The binder covered a surface of a helix-turn-helix domain-containing protein from Eubacteriaceae, made up of one helical face and the loops beside it. The helix presented a tyrosine ring among polar side chains, while the loops offered a basic patch with a leucine and, separately, an acidic patch.

Target sequence: MKDDRLYTIAEASEILGCSKNLIYDLINNGLIRGLKLGRLKIRKATLEEFMEKYDGQDLSDFENIRPYTPDQEAAS

Starting minibinder, 86 residues: DEEDDDEMLFKSKVRNIATKIVKRVVREIRREKGRDFLTSADIDELIREARRLFAEQHPKLSNNPEGLRIFERSLARLVKRIKAAQ

Computed backbone of the complex, before any changes:
Amino acid sequence: MKDDRLYTIAEASEILGCSKNLIYDLINNGLIRGLKLGRLKIRKATLEEFMEKYDGQDLSDFENIRPYTPDQEAAS
Amino acid sequence: DEEDDDEMLFKSKVRNIATKIVKRVVREIRREKGRDFLTSADIDELIREARRLFAEQHPKLSNNPEGLRIFERSLARLVKRIKAAQ
Repeated sequence: MKDDRLYTIAEASEILGCSKNLIYDLINNGLIRGLKLGRLKIRKATLEEFMEKYDGQDLSDFENIRPYTPDQEAAS
Repeated sequence: DEEDDDEMLFKSKVRNIATKIVKRVVREIRREKGRDFLTSADIDELIREARRLFAEQHPKLSNNPEGLRIFERSLARLVKRIKAAQ
């Protein structure tokens, strides 16, 4: 069993390939659960659950999360 | 040296407030006008009403220069996106 660990916001942004601002937005909107241990952290398992849950989805509007399907874009 | 998490969360909070205010005011204008398209006059009304609601509902943030700055930048970005989408 691999040990769980905590990521900093900077580490999480690198893993997701996004800005740190987006990580803070994801936390504030409840899409990723943060953990305050001195500085704000994200559990490895939490980040993995986020990636699994939202795989294949368009997160550009946090109140209207929808599947992103390239084939459906062509069928406008 | 990590950025101050509290400041980054503060900025995120103000951005989220601006988004929610703009979405609600747009919905209200569309309902009142009976159409989805927002004219230039409707955009002016949107900006005016969003500023009023921010000051009314979040007076501490509205009176904080950094809070106001972030709100105004967020409002401008949201308006630009609305214009581009229609």

All structures and binding changes described here came from a computational model and were not observed in experiments.

The binder lay along this surface with its first helix, which held every edited position except one in the preceding loop. Its acidic N-terminal end met target K20, K36, R39 and L40. The middle of the helix covered target Y24, D25 and N28, and farther along, binder K23 paired with target D61 and E63. Each round edited the working design, the best one so far, and was compared with it.

## Round 1: S12H

S12H was predicted to diminish binding greatly. The serine had rested against target Y24 and hydrogen-bonded to D25 and N28. With histidine, the model could not place the binder reliably, suggesting that the ring was too large for this close polar site.

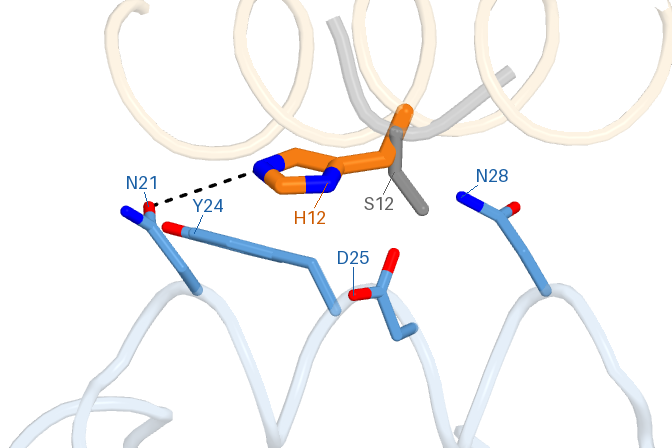
S12H beside target N21, Y24, D25 and N28, with the old side chain gray, the new one orange and the target's residues blue. Dashes in these pictures mark polar contacts in a single prediction; the text counts only contacts that most of the models share.

## Round 2: D5E

With D5E, predicted binding was reduced. The aspartate had packed against target Y24 and L40, hydrogen-bonded to Y24 and the L40 backbone, and formed a salt bridge with R39. Glutamate kept the packing and backbone bond, but lost the Y24 hydrogen bond and paired with K36 instead. Its extra methylene may have set the carboxylate in a less suitable place.

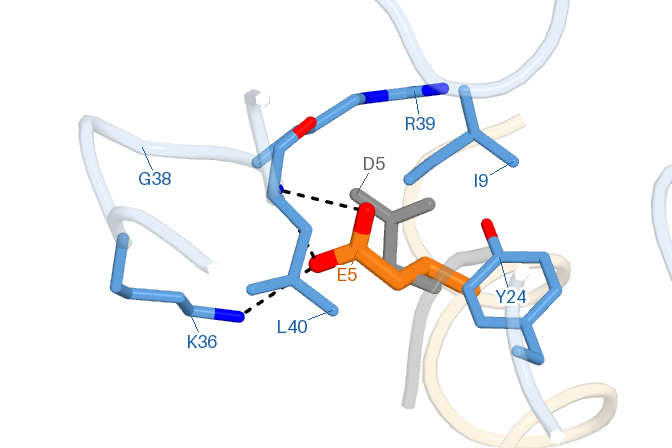
D5E among target Y24, K36, R39 and L40.

## Round 3: D6E

D6E was predicted to boost binding and entered the working design. The aspartate's salt bridge to target K36 disappeared, and glutamate found no lasting partner. Elsewhere, binder R15 gained a hydrogen bond to the backbone of target N21. The benefit may have been indirect, since glutamate generally suits a helix better than aspartate.

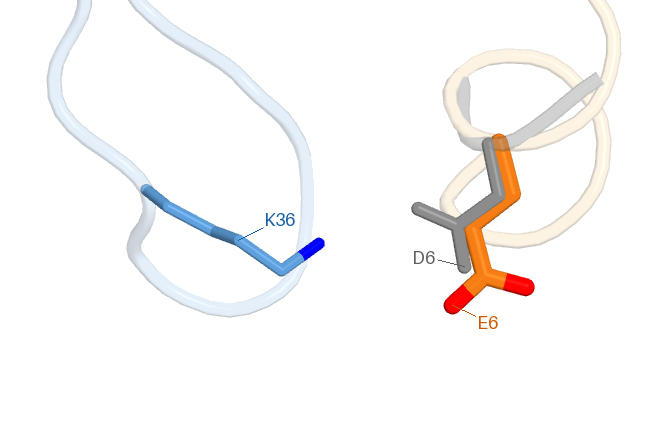
D6E near target K36.

## Round 4: D5F and N16Q

D5F with N16Q made the binder far less likely to bind, by the model, and left its placement uncertain. Phenylalanine could not supply the aspartate's hydrogen bonds to target Y24 and L40. Glutamine lengthened a side chain that had only grazed target N28 and N29. The two effects could not be separated.

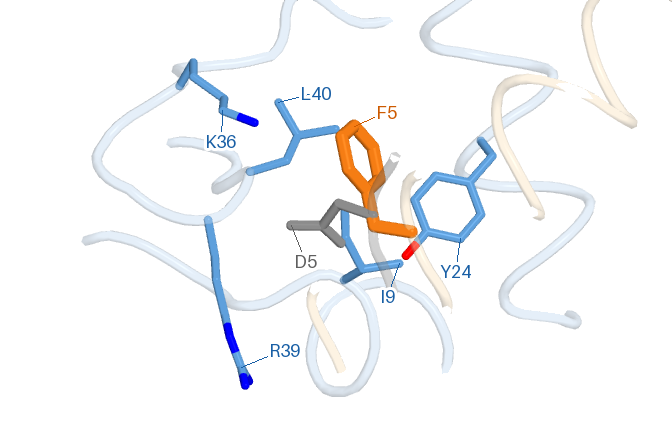
D5F among target Y24, K36, R39 and L40.

## Round 5: R15Y

R15Y was predicted to destabilize the complex severely. Arginine had formed a salt bridge with target D25 while lying against N21 and bonding to its backbone. The tyrosine variant yielded no dependable arrangement, plausibly because a neutral, rigid ring could replace neither the charge nor the flexible reach.

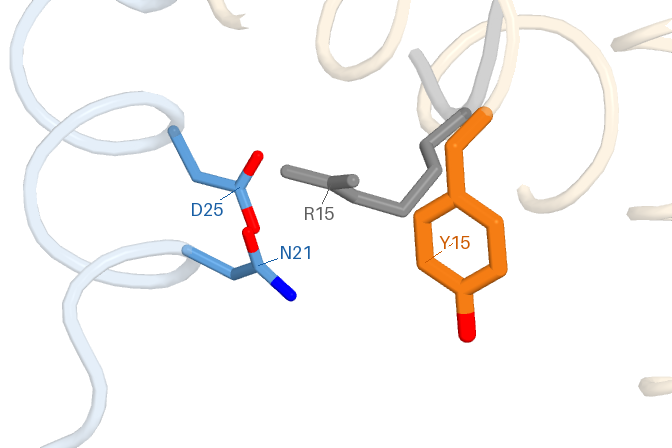
R15Y beside target N21 and D25.

## Round 6: N16T

N16T improved predicted binding and was carried forward. Where asparagine had only brushed target N28 and N29, threonine hydrogen-bonded to both. A hydroxyl can donate and accept hydrogen bonds, and this short side chain apparently held it at a good distance from the two amides.

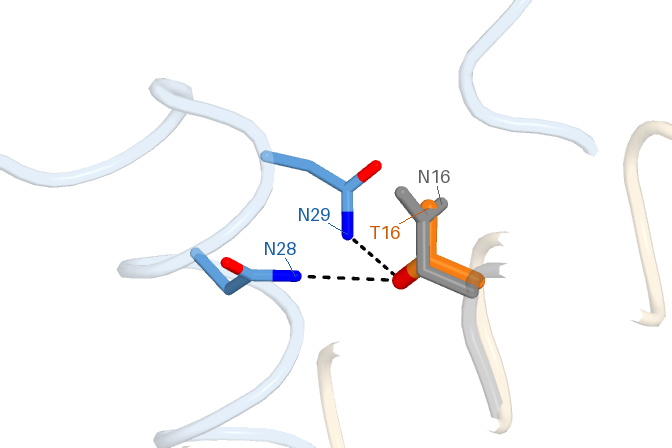
N16T beside target N28 and N29.

## Round 7: M8L and R15Y

Together, M8L and R15Y were predicted to diminish binding sharply, and no reliable complex emerged. Methionine had lain against target N21 and Y24, and arginine had engaged N21 and D25. Because R15Y alone had done similar damage, this round said little about leucine at position 8.

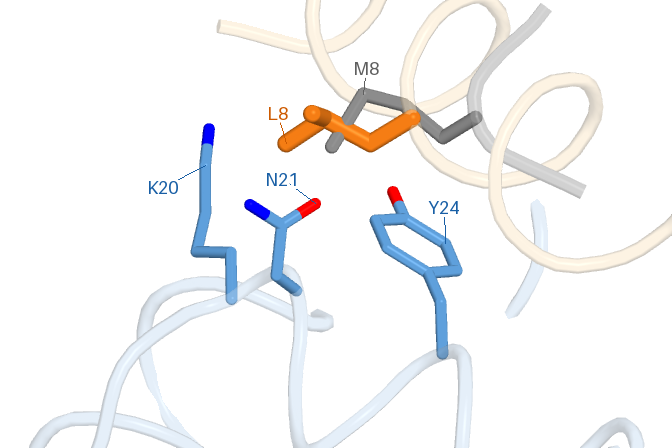
M8L beside target K20, N21 and Y24.

## Round 8: D4S and K20R

The binder edits D4S and K20R were predicted to stabilize the complex, and both joined the working design. In the loop, D4 had only skimmed target R39, and serine made no persistent contact. R20 kept the lysine's packing and salt bridge with target E63.

The gains appeared elsewhere: binder E2 paired with target R39, binder D5 paired with K36, and binder S12 formed a hydrogen bond to N28. The binder may have settled slightly differently, but neither edit could be credited alone.

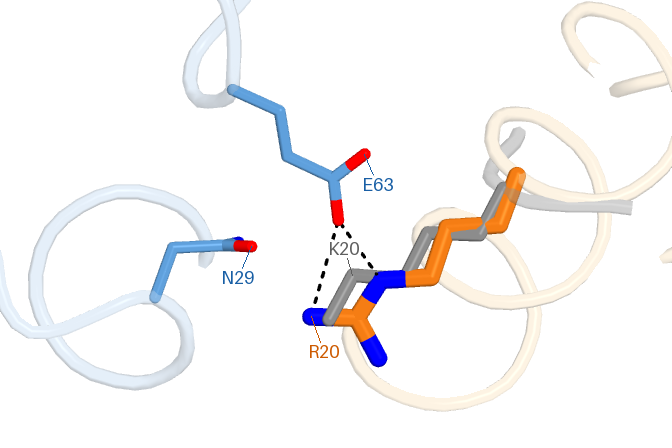
Binder K20R near target N29 and E63.

## Round 9: E6K and R30Q

Predicted binding was reduced by E6K with R30Q. In the working design, E6 had by then formed a salt bridge with target K36, which lysine lost. Position 30 had no regular target contact with either side chain. A positive charge near the basic loop was the likelier cause, though it was not tested alone.

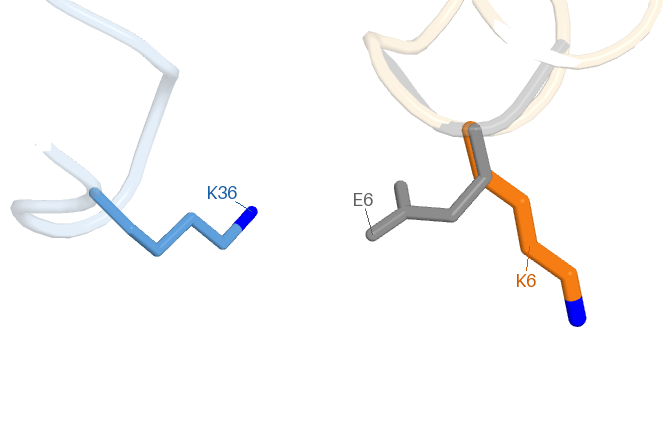
E6K near target K36.

## Round 10: D5F and E6D

D5F and E6D left the binder much less likely to bind, by the model, with no trustworthy placement. The first removed the carboxylate that engaged target Y24, K36 and the L40 backbone, and the second shortened another partner of K36. Suspicion fell mainly on phenylalanine, since the starting design had accommodated D6, but the pairing left this unproven.

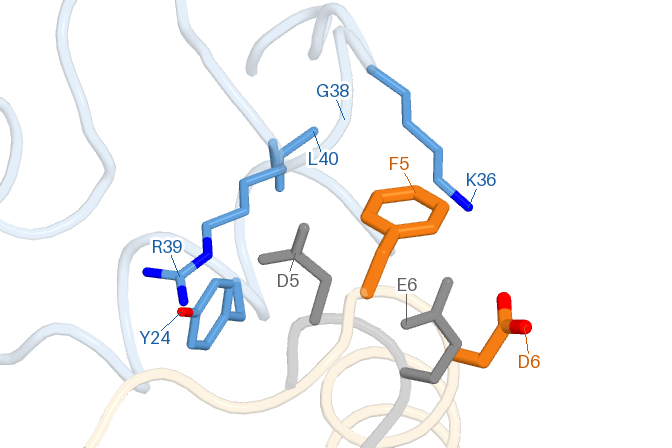
D5F and E6D near target Y24, K36, R39 and L40.

## Round 11: D5E

On the updated working design, D5E was predicted to diminish binding greatly. Glutamate kept the packing on target Y24, R39 and L40, the K36 salt bridge and the L40 backbone bond, but again lost the hydrogen bond to Y24. Binder L9 gained packing on L40, while binder E2 lost its salt bridge to R39 and binder R20 its packing on E63. Charge alone seemed insufficient here, and length mattered too.

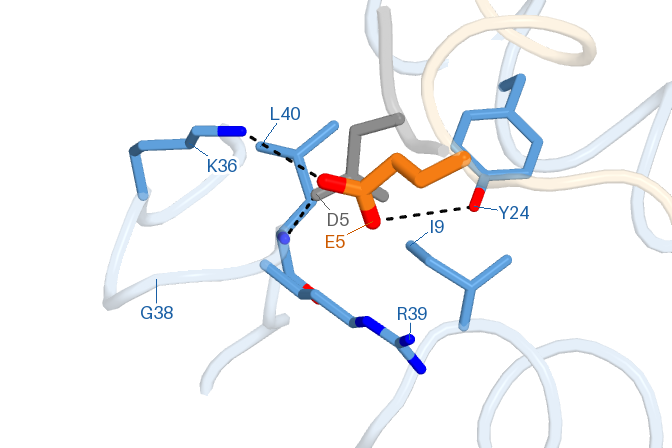
D5E among target Y24, K36, R39 and L40.

## Round 12: R15V

R15V was predicted to destabilize the complex markedly. Valine, short and uncharged, kept none of arginine's contacts with target N21 and D25. Binder D5 also lost its salt bridge to K36, and binder T16 its hydrogen bond to N28, suggesting that arginine helped hold the whole helix in position.

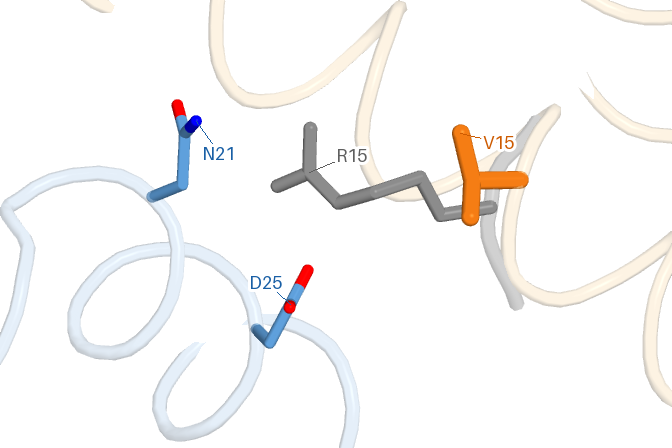
R15V near target N21 and D25.

## Round 13: L9F

With L9F, predicted binding was essentially unchanged, and the working design kept leucine. Phenylalanine extended the packing from target Y24 alone to I27, N28 and L40 as well, while binder R20 lost its packing on E63. The site evidently had room for a larger hydrophobic group, but the broader contact brought no net gain.

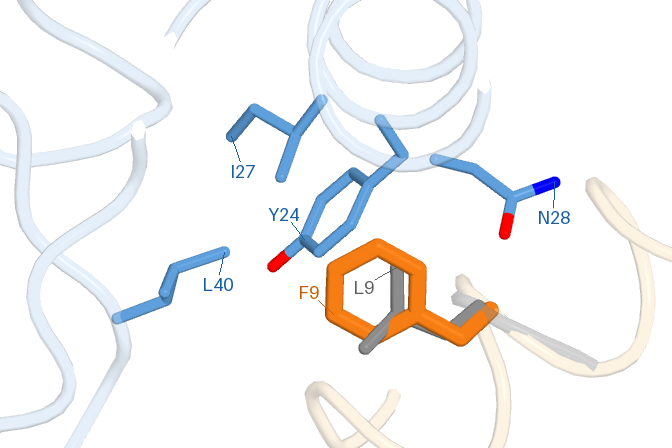
L9F among target Y24, I27, N28 and L40.

## Round 14: T16L

T16L greatly reduced predicted binding. Leucine packed against target F62 but gave up the hydrogen bonds to N28 and N29. The backbone of binder L9 gained a bond to N28, and binder R20 lost its packing on E63. The new hydrophobic contact appeared to be a poor substitute for a hydroxyl beside two amides.

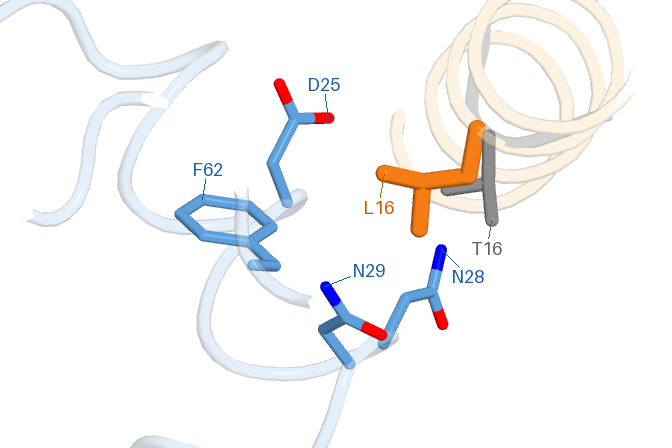
T16L near target D25, N28, N29 and F62.

## Round 15: R27H

R27H left predicted binding about the same and was not kept. Neither side chain touched the target consistently, which fitted a position outside the main interface.

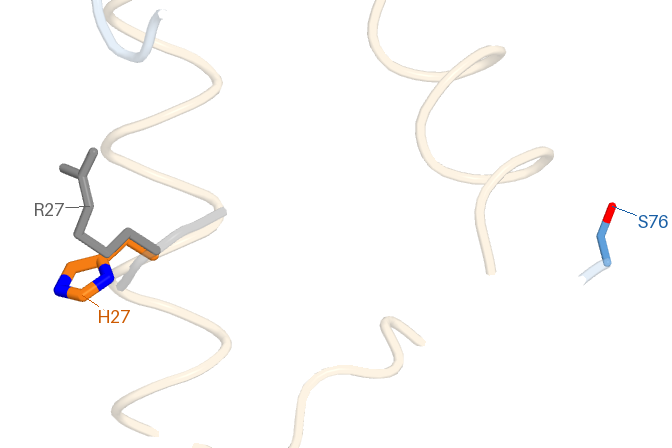
R27H near target S76.

## Round 16: L9H

L9H made the binder far less likely to bind, by the model. Leucine had rested on target Y24, whereas the histidine variant could not be positioned with confidence. Since phenylalanine had been tolerated, the ring's polarity was a more plausible problem than its size.

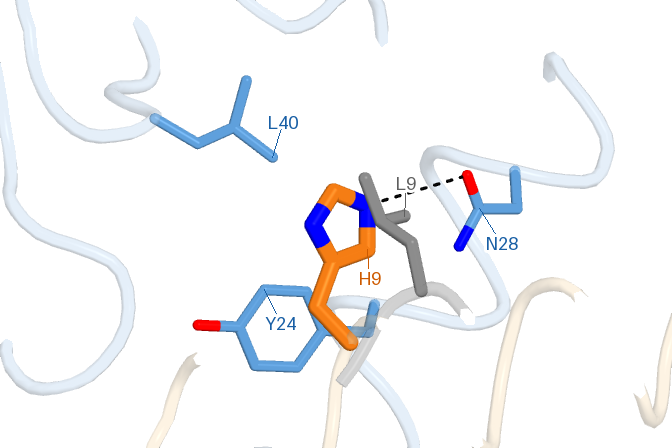
L9H near target Y24, N28 and L40.

## Round 17: R15Y

R15Y, applied to the current working design, was predicted to diminish binding, though less severely than before. Tyrosine only grazed target D25, losing the salt bridge and both contacts with N21. Binder S12 gained packing on D25, which apparently did not compensate. As with valine, a neutral side chain fell short of arginine.

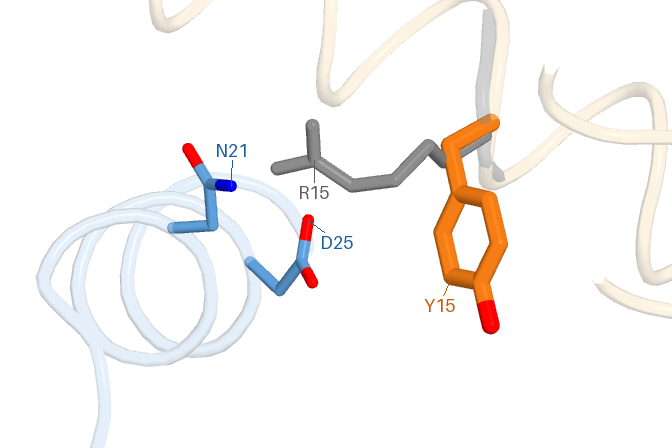
R15Y beside target N21 and D25.

## The final design

The best design was the one reached in round 8, carrying D4S, D6E, N16T and K20R. Its interface was modelled with confidence, and its predicted binding was greatly improved over the start.

Final sequence: DEESDEEMLFKSKVRTIATRIVKRVVREIRREKGRDFLTSADIDELIREARRLFAEQHPKLSNNPEGLRIFERSLARLVKRIKAAQ

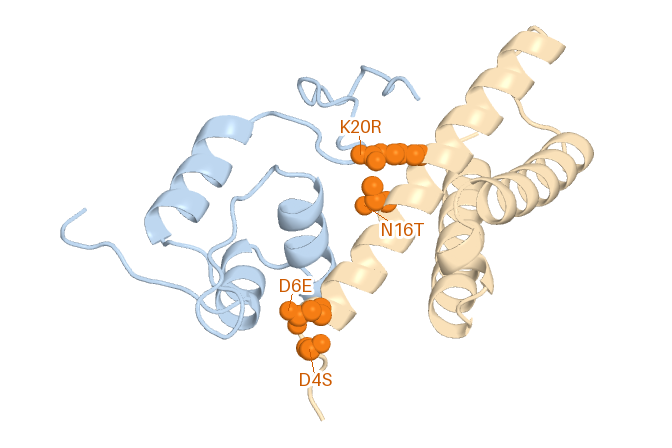
The final complex, with the target pale blue, the binder pale orange and the side chains that differ from the start as orange spheres.

## What this target wants from a binder

The predictions favor a helix with acidic residues at one end, hydrophobic and small polar residues in the middle, and basic residues farther along. Against the target's basic loop, they favor aspartate at binder position 5, bonding to Y24 and the L40 backbone, supported by glutamates at 2 and 6 that pair with R39 and K36. Over target Y24, binder M8 and a leucine or phenylalanine at 9 supply the packing.

At the polar center, the model prefers small hydroxyl side chains: serine at 12 for target D25 and N28, and threonine at 16 for N28 and N29. Arginine at 15 links target N21 and D25, and binder R20 and K23 complement the acidic patch of D61 and E63.

The predictions argue against lengthening D5, placing histidine at 9 or 12, replacing R15 with a neutral residue, or putting leucine at 16. Phenylalanine at 5 and lysine at 6 also look unfavorable, although both were tried only alongside other edits.